# Substitutions in a nanobody against TusB

The target is the sulfurtransferase complex subunit TusB from Halobacteria.

Target sequence: MLYLIDEPMADIGLRTAAGDPEAVVVLLQDGVYLTPEIDADLYAVEKDVAVRGVDLPTEIESVSYDAVVELIVENEVKNFA

Starting nanobody, numbered sequentially along the chain: QVQLVESGGGLVQPGGSLRLSCAASGSKHRPRLMGWYRQAPGEQRESVASMYQGGSTNYADSVKGRFTISRDNAKNTVALQMNSLKPEDTAVYYCHAENLSGSSNIHYWGQGTQVTVSS

The predicted pose of the binder on its target:
Amino acid sequence: MLYLIDEPMADIGLRTAAGDPEAVVVLLQDGVYLTPEIDADLYAVEKDVAVRGVDLPTEIESVSYDAVVELIVENEVKNFA
Amino acid sequence: QVQLVESGGGLVQPGGSLRLSCAASGSKHRPRLMGWYRQAPGEQRESVASMYQGGSTNYADSVKGRFTISRDNAKNTVALQMNSLKPEDTAVYYCHAENLSGSSNIHYWGQGTQVTVSS
Repeated sequence: MLYLIDEPMADIGLRTAAGDPEAVVVLLQDGVYLTPEIDADLYAVEKDVAVRGVDLPTEIESVSYDAVVELIVENEVKNFA
Repeated sequence: QVQLVESGGGLVQPGGSLRLSCAASGSKHRPRLMGWYRQAPGEQRESVASMYQGGSTNYADSVKGRFTISRDNAKNTVALQMNSLKPEDTAVYYCHAENLSGSSNIHYWGQGTQVTVSS
């Protein structure tokens, strides 16, 4: 399952993702400020990171919006953005 | 550095079965896509089967109904169950994986395992 996470809905979004052993999480917009402590594959949108000056932890992979669109097409999506 | 290690190749009679396995190591994230390609002597490498992390599969028409791809995302492994093997399935089979980084698909390849279907 692909989870799109922005800060306003992050609490419920990340709790939902934590219950999914195959979770793929994309942090976008203000969600890129978060450092989730869940067992999931974590991505952050590179443009949102750059605009905000965020220093990503090594476990979070930076991806473009174009790569996020590909993930959306390839997966079932839960939108918490 | 991501490494892919194949196993399970060999010599088998027509109509026989083999199971290929591939383990991915050194990956920060589970590969977005894992699968199998094959190459016979003098031919181009072709896709055989692939599976997205989300479970969607693709098969070459020549193997549909005979081959089954599966993934164990917890172990970062992909397997190919090959049934009803034919001499035309003879090839080197390569494990393949894709990860996302930035705007790029990053491709990884195993060293290959030989499958020979012969009387």

All structures and binding outcomes here are computed predictions, and none comes from an experiment.

## Tyrosine 52 to aspartate

What happens with aspartate at position 52, in the nanobody's CDR2? Predicted affinity decreases sharply. Tyr52 rests against the target's Glu74, whereas the variant has no reliable placement, possibly because the two acids repel. The starting design remains the current lead.

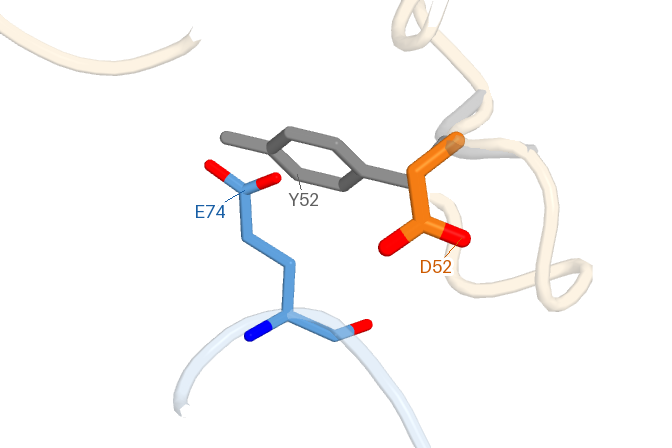
Tyrosine 52 to aspartate, overlaid on the earlier pose near Glu74, with the old side chain gray, the new one orange and target residues blue. These views use one predicted model apiece and draw its polar contacts as dashes; the description keeps to bonds found in a majority of the models.

## Lysine 28 to isoleucine, arginine 32 to lysine, threonine 57 to alanine

How do two CDR1 substitutions fare alongside one in CDR2? Together they bring a large decrease in predicted affinity. The binding mode becomes uncertain. In the current lead, Lys28 forms a salt bridge with the target's Glu61, and Arg32 with its Glu70 and Glu74, while Thr57 has no consistent partner. No one substitution can be blamed, and none is kept.

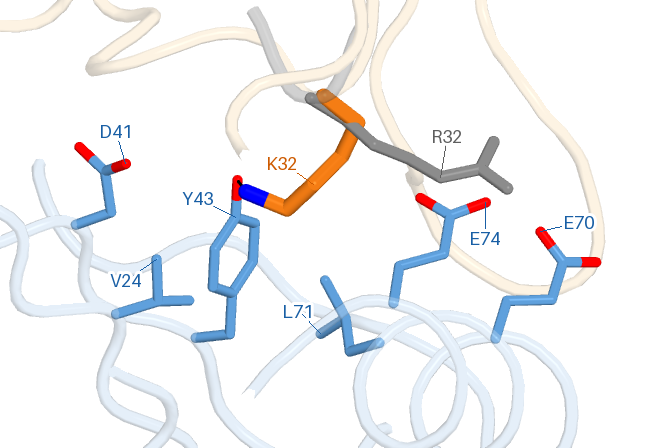
Arginine 32 to lysine, with target Glu70, Leu71 and Glu74.

## Glycine 54 to alanine, leucine 100 to proline

What about alanine in CDR2 paired with proline in CDR3? Predicted affinity increases, making this the current lead. Ala54 settles against the target's Asn75, which glycine only grazed. Pro100 keeps leucine's contact with target Leu71 and exchanges Ala67 for Tyr43. Either substitution could be responsible.

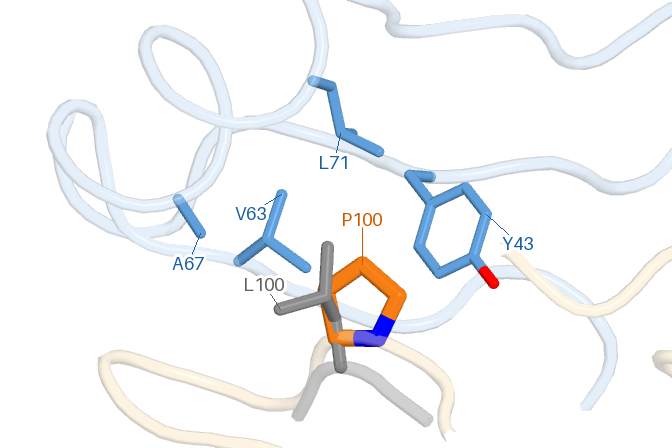
Leucine 100 to proline, with target Tyr43, Ala67 and Leu71.

## Arginine 32 to phenylalanine

How does an aromatic ring compare with a charge at this CDR1 position? Predicted affinity is essentially unchanged. The salt bridges to target Glu70 and Glu74 disappear, but the ring lies against both residues and Leu71, and the binder's Tyr52 and Ser56 gain hydrogen bonds to those glutamates. These gains may offset the loss. The current lead stays.

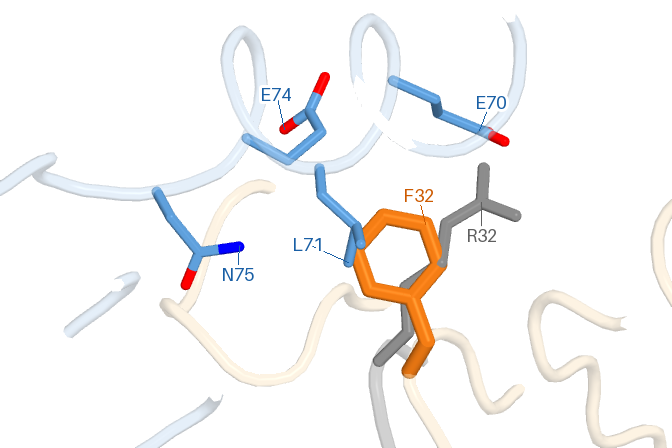
Arginine 32 to phenylalanine, with target Glu70, Leu71 and Glu74.

## Arginine 30 to lysine, arginine 32 to phenylalanine, proline 100 to leucine

What if that phenylalanine comes with lysine in CDR1 and a return to leucine in CDR3? Predicted affinity increases, and all three are carried forward. Lys30 preserves the salt bridge to target Asp41 but lets go of Pro21 and Glu22. Phe32 sits as in the previous step, and Leu100 adds target Ala67 to Tyr43 and Leu71. Since phenylalanine alone was neutral, the gain probably involves one or both of the others.

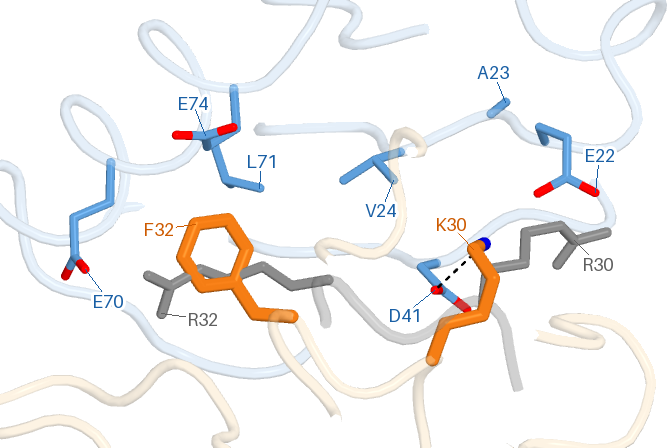
Arginine 30 to lysine and arginine 32 to phenylalanine, with target Asp41, Glu70, Leu71 and Glu74.

## Phenylalanine 32 to tryptophan, serine 101 to leucine, serine 103 to arginine

What do larger side chains do in CDR1 and CDR3? Predicted affinity decreases steeply, and the set is dropped. No dependable pose emerges. In the current lead, Phe32 lies on a target helix, Ser101 bonds backbone to backbone with target Ser64, and Ser103 skims the surface. Crowding is plausible, but its source cannot be isolated.

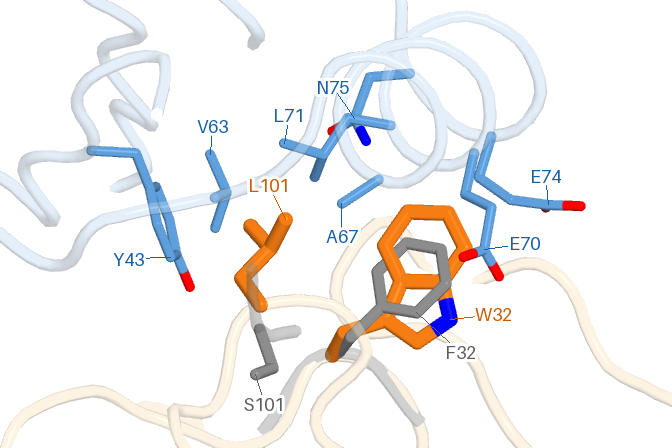
Serine 101 to leucine and phenylalanine 32 to tryptophan, overlaid on the earlier pose near target Tyr43, Ala67 and Leu71.

## Histidine 29 to lysine

How does lysine serve at this CDR1 position? Predicted affinity decreases, so histidine stays. Lysine keeps histidine's contacts along the target strand from Asp41 to Tyr43 and also reaches Glu59 and Glu61. However, the binder's neighboring Lys28 loses its bonds to target Thr58 and Glu61, suggesting that the adjacent lysines compete.

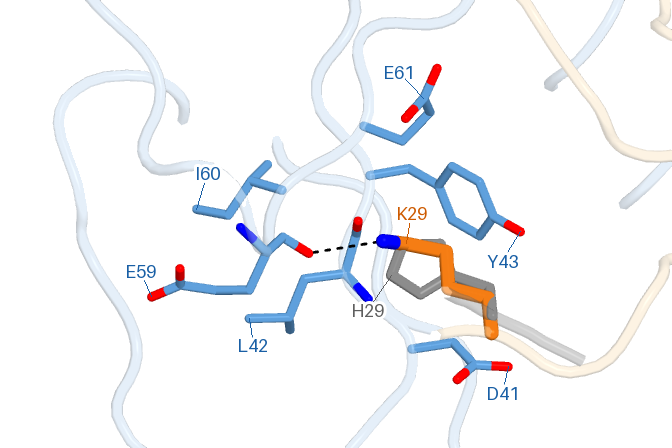
Histidine 29 to lysine, with target Asp41, Leu42, Tyr43, Glu59 and Glu61.

## Lysine 28 to arginine

Does the choice of base matter here in CDR1? Predicted affinity holds about level, and lysine is retained. Arginine keeps the hydrogen bond to the backbone of target Thr58. It gives up the Glu61 salt bridge but leans on the target's Thr58 and Glu59, apparently an even trade.

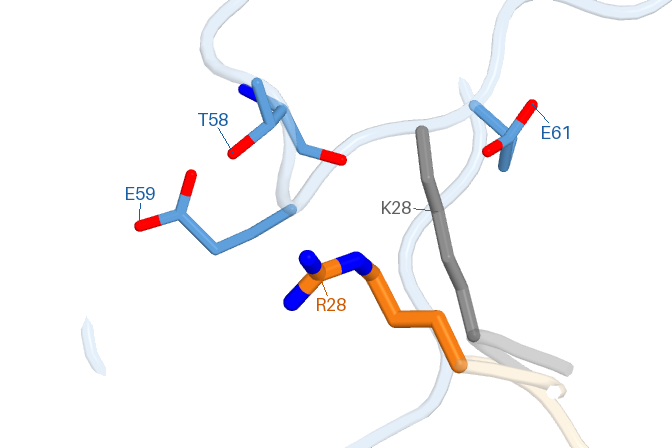
Lysine 28 to arginine, with target Thr58, Glu59 and Glu61.

## Glutamine 53 to lysine

What does a positive charge do at this CDR2 position? The result is a decrease in predicted affinity, leaving glutamine in place. Lysine abandons glutamine's hydrogen bond to target Asn75 for the Glu22 backbone and a salt bridge with Asp41. The binder's Lys30 loses its own bridge to Asp41, so the new pairing seems merely to replace an existing one.

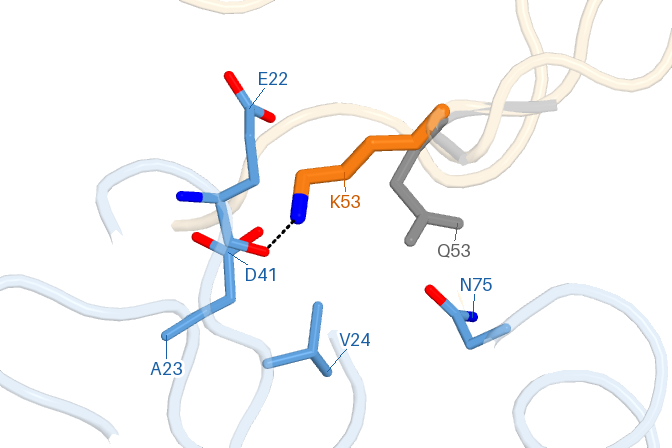
Glutamine 53 to lysine, with target Glu22, Asp41 and Asn75.

## Serine 56 to isoleucine

What follows when this CDR2 side chain becomes hydrophobic? Predicted affinity decreases greatly, and serine is kept. Its hydroxyl forms a hydrogen bond with target Glu74, which isoleucine can only press against. The carboxylate probably needs a well-placed polar partner.

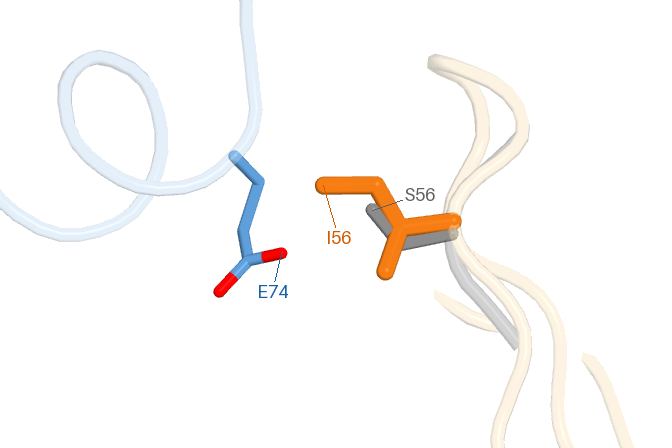
Serine 56 to isoleucine, with target Glu74.

## Leucine 100 to tryptophan

How does the largest side chain fare at this CDR3 position? A large decrease in predicted affinity rules it out. Tryptophan touches target Ala67 and Glu70 but loses leucine's contacts with Tyr43 and Leu71. The binder's Ser56 also loses its bond to target Glu74, as though the bulk shifts the interface.

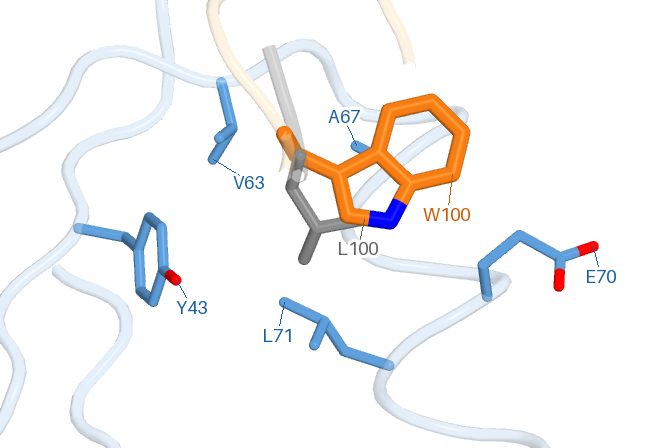
Leucine 100 to tryptophan, with target Tyr43, Ala67, Glu70 and Leu71.

## Leucine 100 to asparagine

And a polar residue of roughly leucine's size? Predicted affinity decreases drastically, so leucine remains. The variant cannot be placed with confidence. An amide is probably a poor match for the largely nonpolar patch formed by target Tyr43, Ala67 and Leu71.

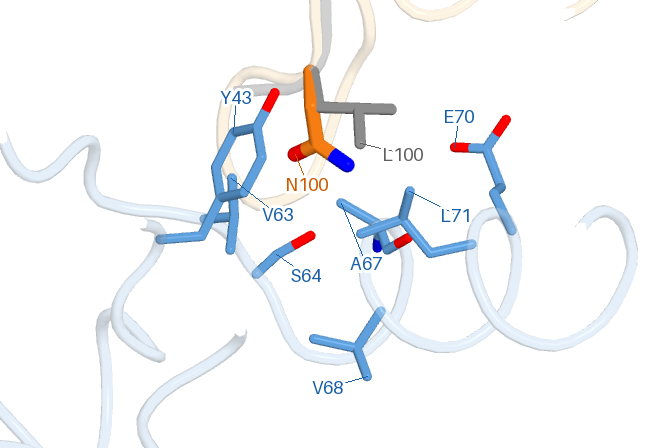
Leucine 100 to asparagine, overlaid on the earlier pose near target Tyr43, Ala67 and Leu71.

## Lysine 30 to glycine, tyrosine 52 to glutamate, serine 56 to tyrosine

What comes of these substitutions across CDR1 and CDR2? Predicted affinity decreases heavily, and none is adopted. No trustworthy pose is found. Glycine cannot form a salt bridge with target Asp41, while glutamate brings a like charge toward target Glu74 and tyrosine replaces that residue's small hydrogen-bonding partner. Any of these could contribute.

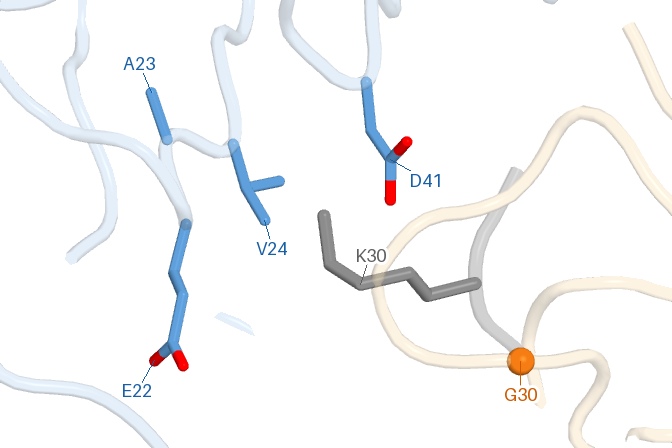
Lysine 30 to glycine, with target Glu22 and Asp41.

## Lysine 28 to tyrosine

How does a ring behave at this CDR1 position? Predicted affinity decreases, and the current lead stands. Like arginine, tyrosine leans on target Thr58 and Glu59 without bridging to Glu61, but it also lacks the hydrogen bond to Thr58. That bond, or the positive charge, may explain why both bases do better.

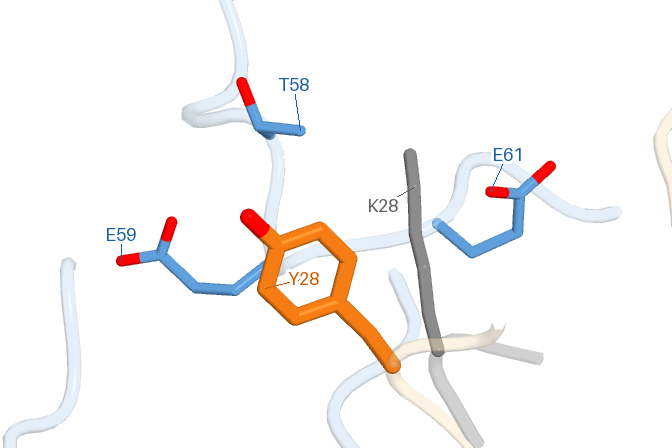
Lysine 28 to tyrosine, with target Thr58, Glu59 and Glu61.

## Leucine 100 to phenylalanine

What about a ring smaller than tryptophan's in CDR3? Predicted affinity decreases, though less severely, and leucine stays. Phenylalanine retains target Ala67 and Leu71 and adds Val63 and Glu70, but loses Tyr43. Shape appears to count for more than breadth of contact.

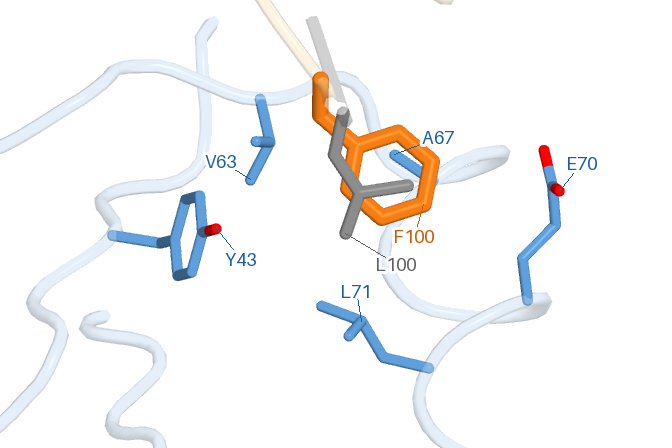
Leucine 100 to phenylalanine, with target Tyr43, Val63, Ala67, Glu70 and Leu71.

## Serine 56 to glutamine

How does a longer polar side chain compare in CDR2? It brings a decrease in predicted affinity and is set aside. Glutamine only brushes target Glu74, and serine's hydrogen bond is gone. Polarity alone seems insufficient without the right length.

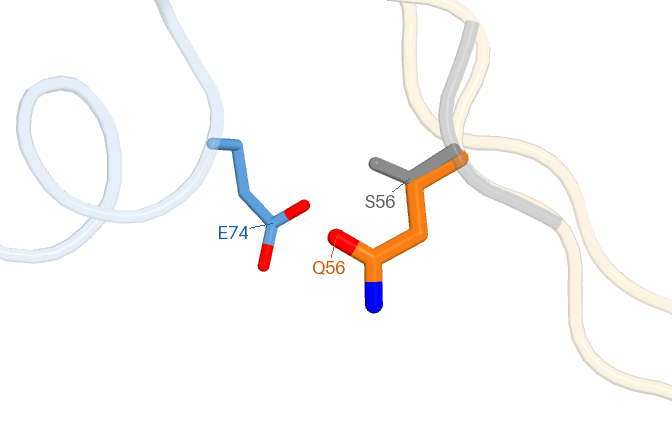
Serine 56 to glutamine, with target Glu74.

## Tyrosine 52 to lysine

What happens with a base at this CDR2 position? Predicted affinity increases, giving a new current lead. Lysine rests on target Glu74 as tyrosine did, with no salt bridge evident, and the backbones of the binder's Ala54 and Gly55 now form hydrogen bonds to that glutamate. A better-seated loop and favorable charge may both help, consistent with aspartate's poor showing here.

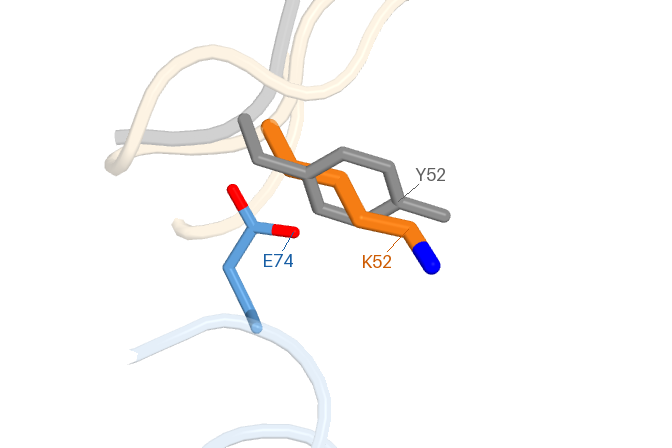
Tyrosine 52 to lysine, with target Glu74.

## Glycine 55 to asparagine, leucine 100 to valine

How does asparagine in CDR2 combine with valine in CDR3? Predicted affinity decreases by a wide margin, and neither is kept. Asn55 loses glycine's backbone hydrogen bond to target Glu74. Val100 still touches target Tyr43 and Leu71 but misses Ala67. Their separate effects are unknown.

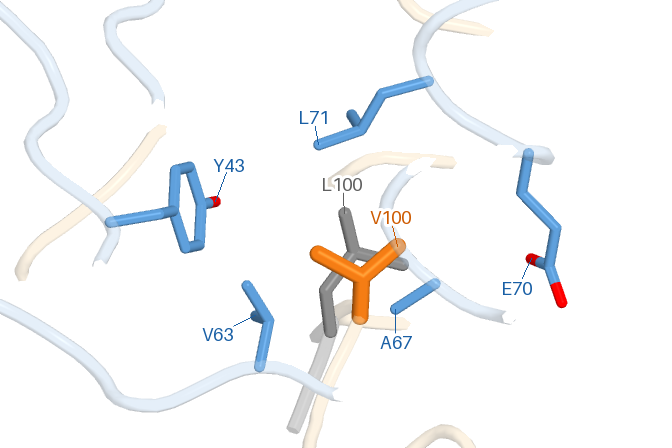
Leucine 100 to valine, with target Tyr43, Ala67 and Leu71.

## Glycine 102 to asparagine

What does adding a side chain here in CDR3 do? Predicted affinity increases, and the substitution is kept. Asparagine preserves the backbone pairing with target Ser62 and, although the bond to Ser64 goes, nestles against Glu46, Ser62 and Val63. The binder's Glu98 also no longer sits close to target Glu70, which may ease repulsion.

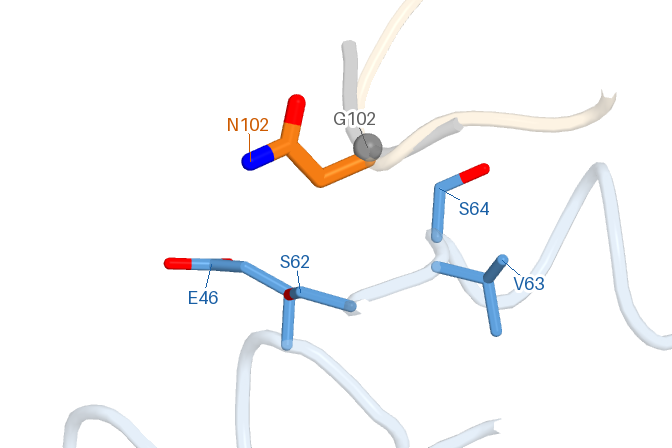
Glycine 102 to asparagine, with target Glu46, Ser62, Val63 and Ser64.

## What this target wants

The best design carries Lys30, Phe32, Lys52, Ala54 and Asn102 as its differences from the start. Its modelled interface is confident, and its predicted affinity is far higher.

Its sequence is: QVQLVESGGGLVQPGGSLRLSCAASGSKHKPFLMGWYRQAPGEQRESVASMKQAGSTNYADSVKGRFTISRDNAKNTVALQMNSLKPEDTAVYYCHAENLSNSSNIHYWGQGTQVTVSS

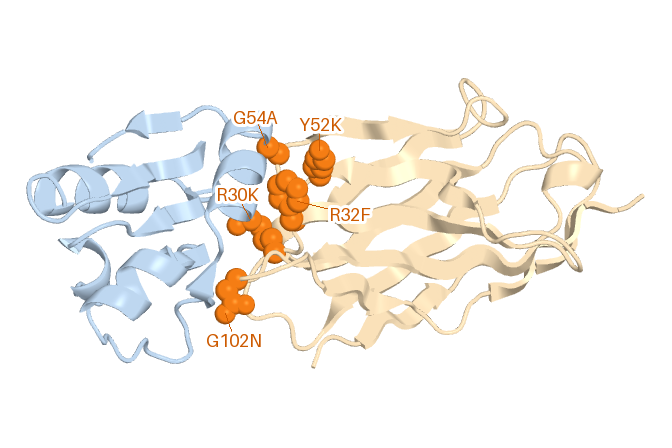
The final complex, with the target pale blue, the binder pale orange and side chains that differ from the start as orange spheres.

In CDR1, the predictions favor a base at 28 near target Thr58, histidine at 29 along the strand, and lysine at 30 paired with target Asp41. Position 32 accepts phenylalanine or arginine against the target helix.

In CDR2, they favor surrounding target Glu74 with Lys52, the backbones of Ala54 and Gly55, and the short hydroxyl side chain of Ser56, while Gln53 bonds to target Asn75.

In CDR3, they favor leucine at 100 on target Tyr43, Ala67 and Leu71, followed by backbone pairing with target Ser64 and Ser62, with asparagine at 102 adding packing.

They disfavor an acid at 52, larger residues at 56, and aromatic or polar residues at 100. Even on this acidic surface, added lysines at 29 or 53 lower predicted affinity, apparently by displacing existing salt bridges.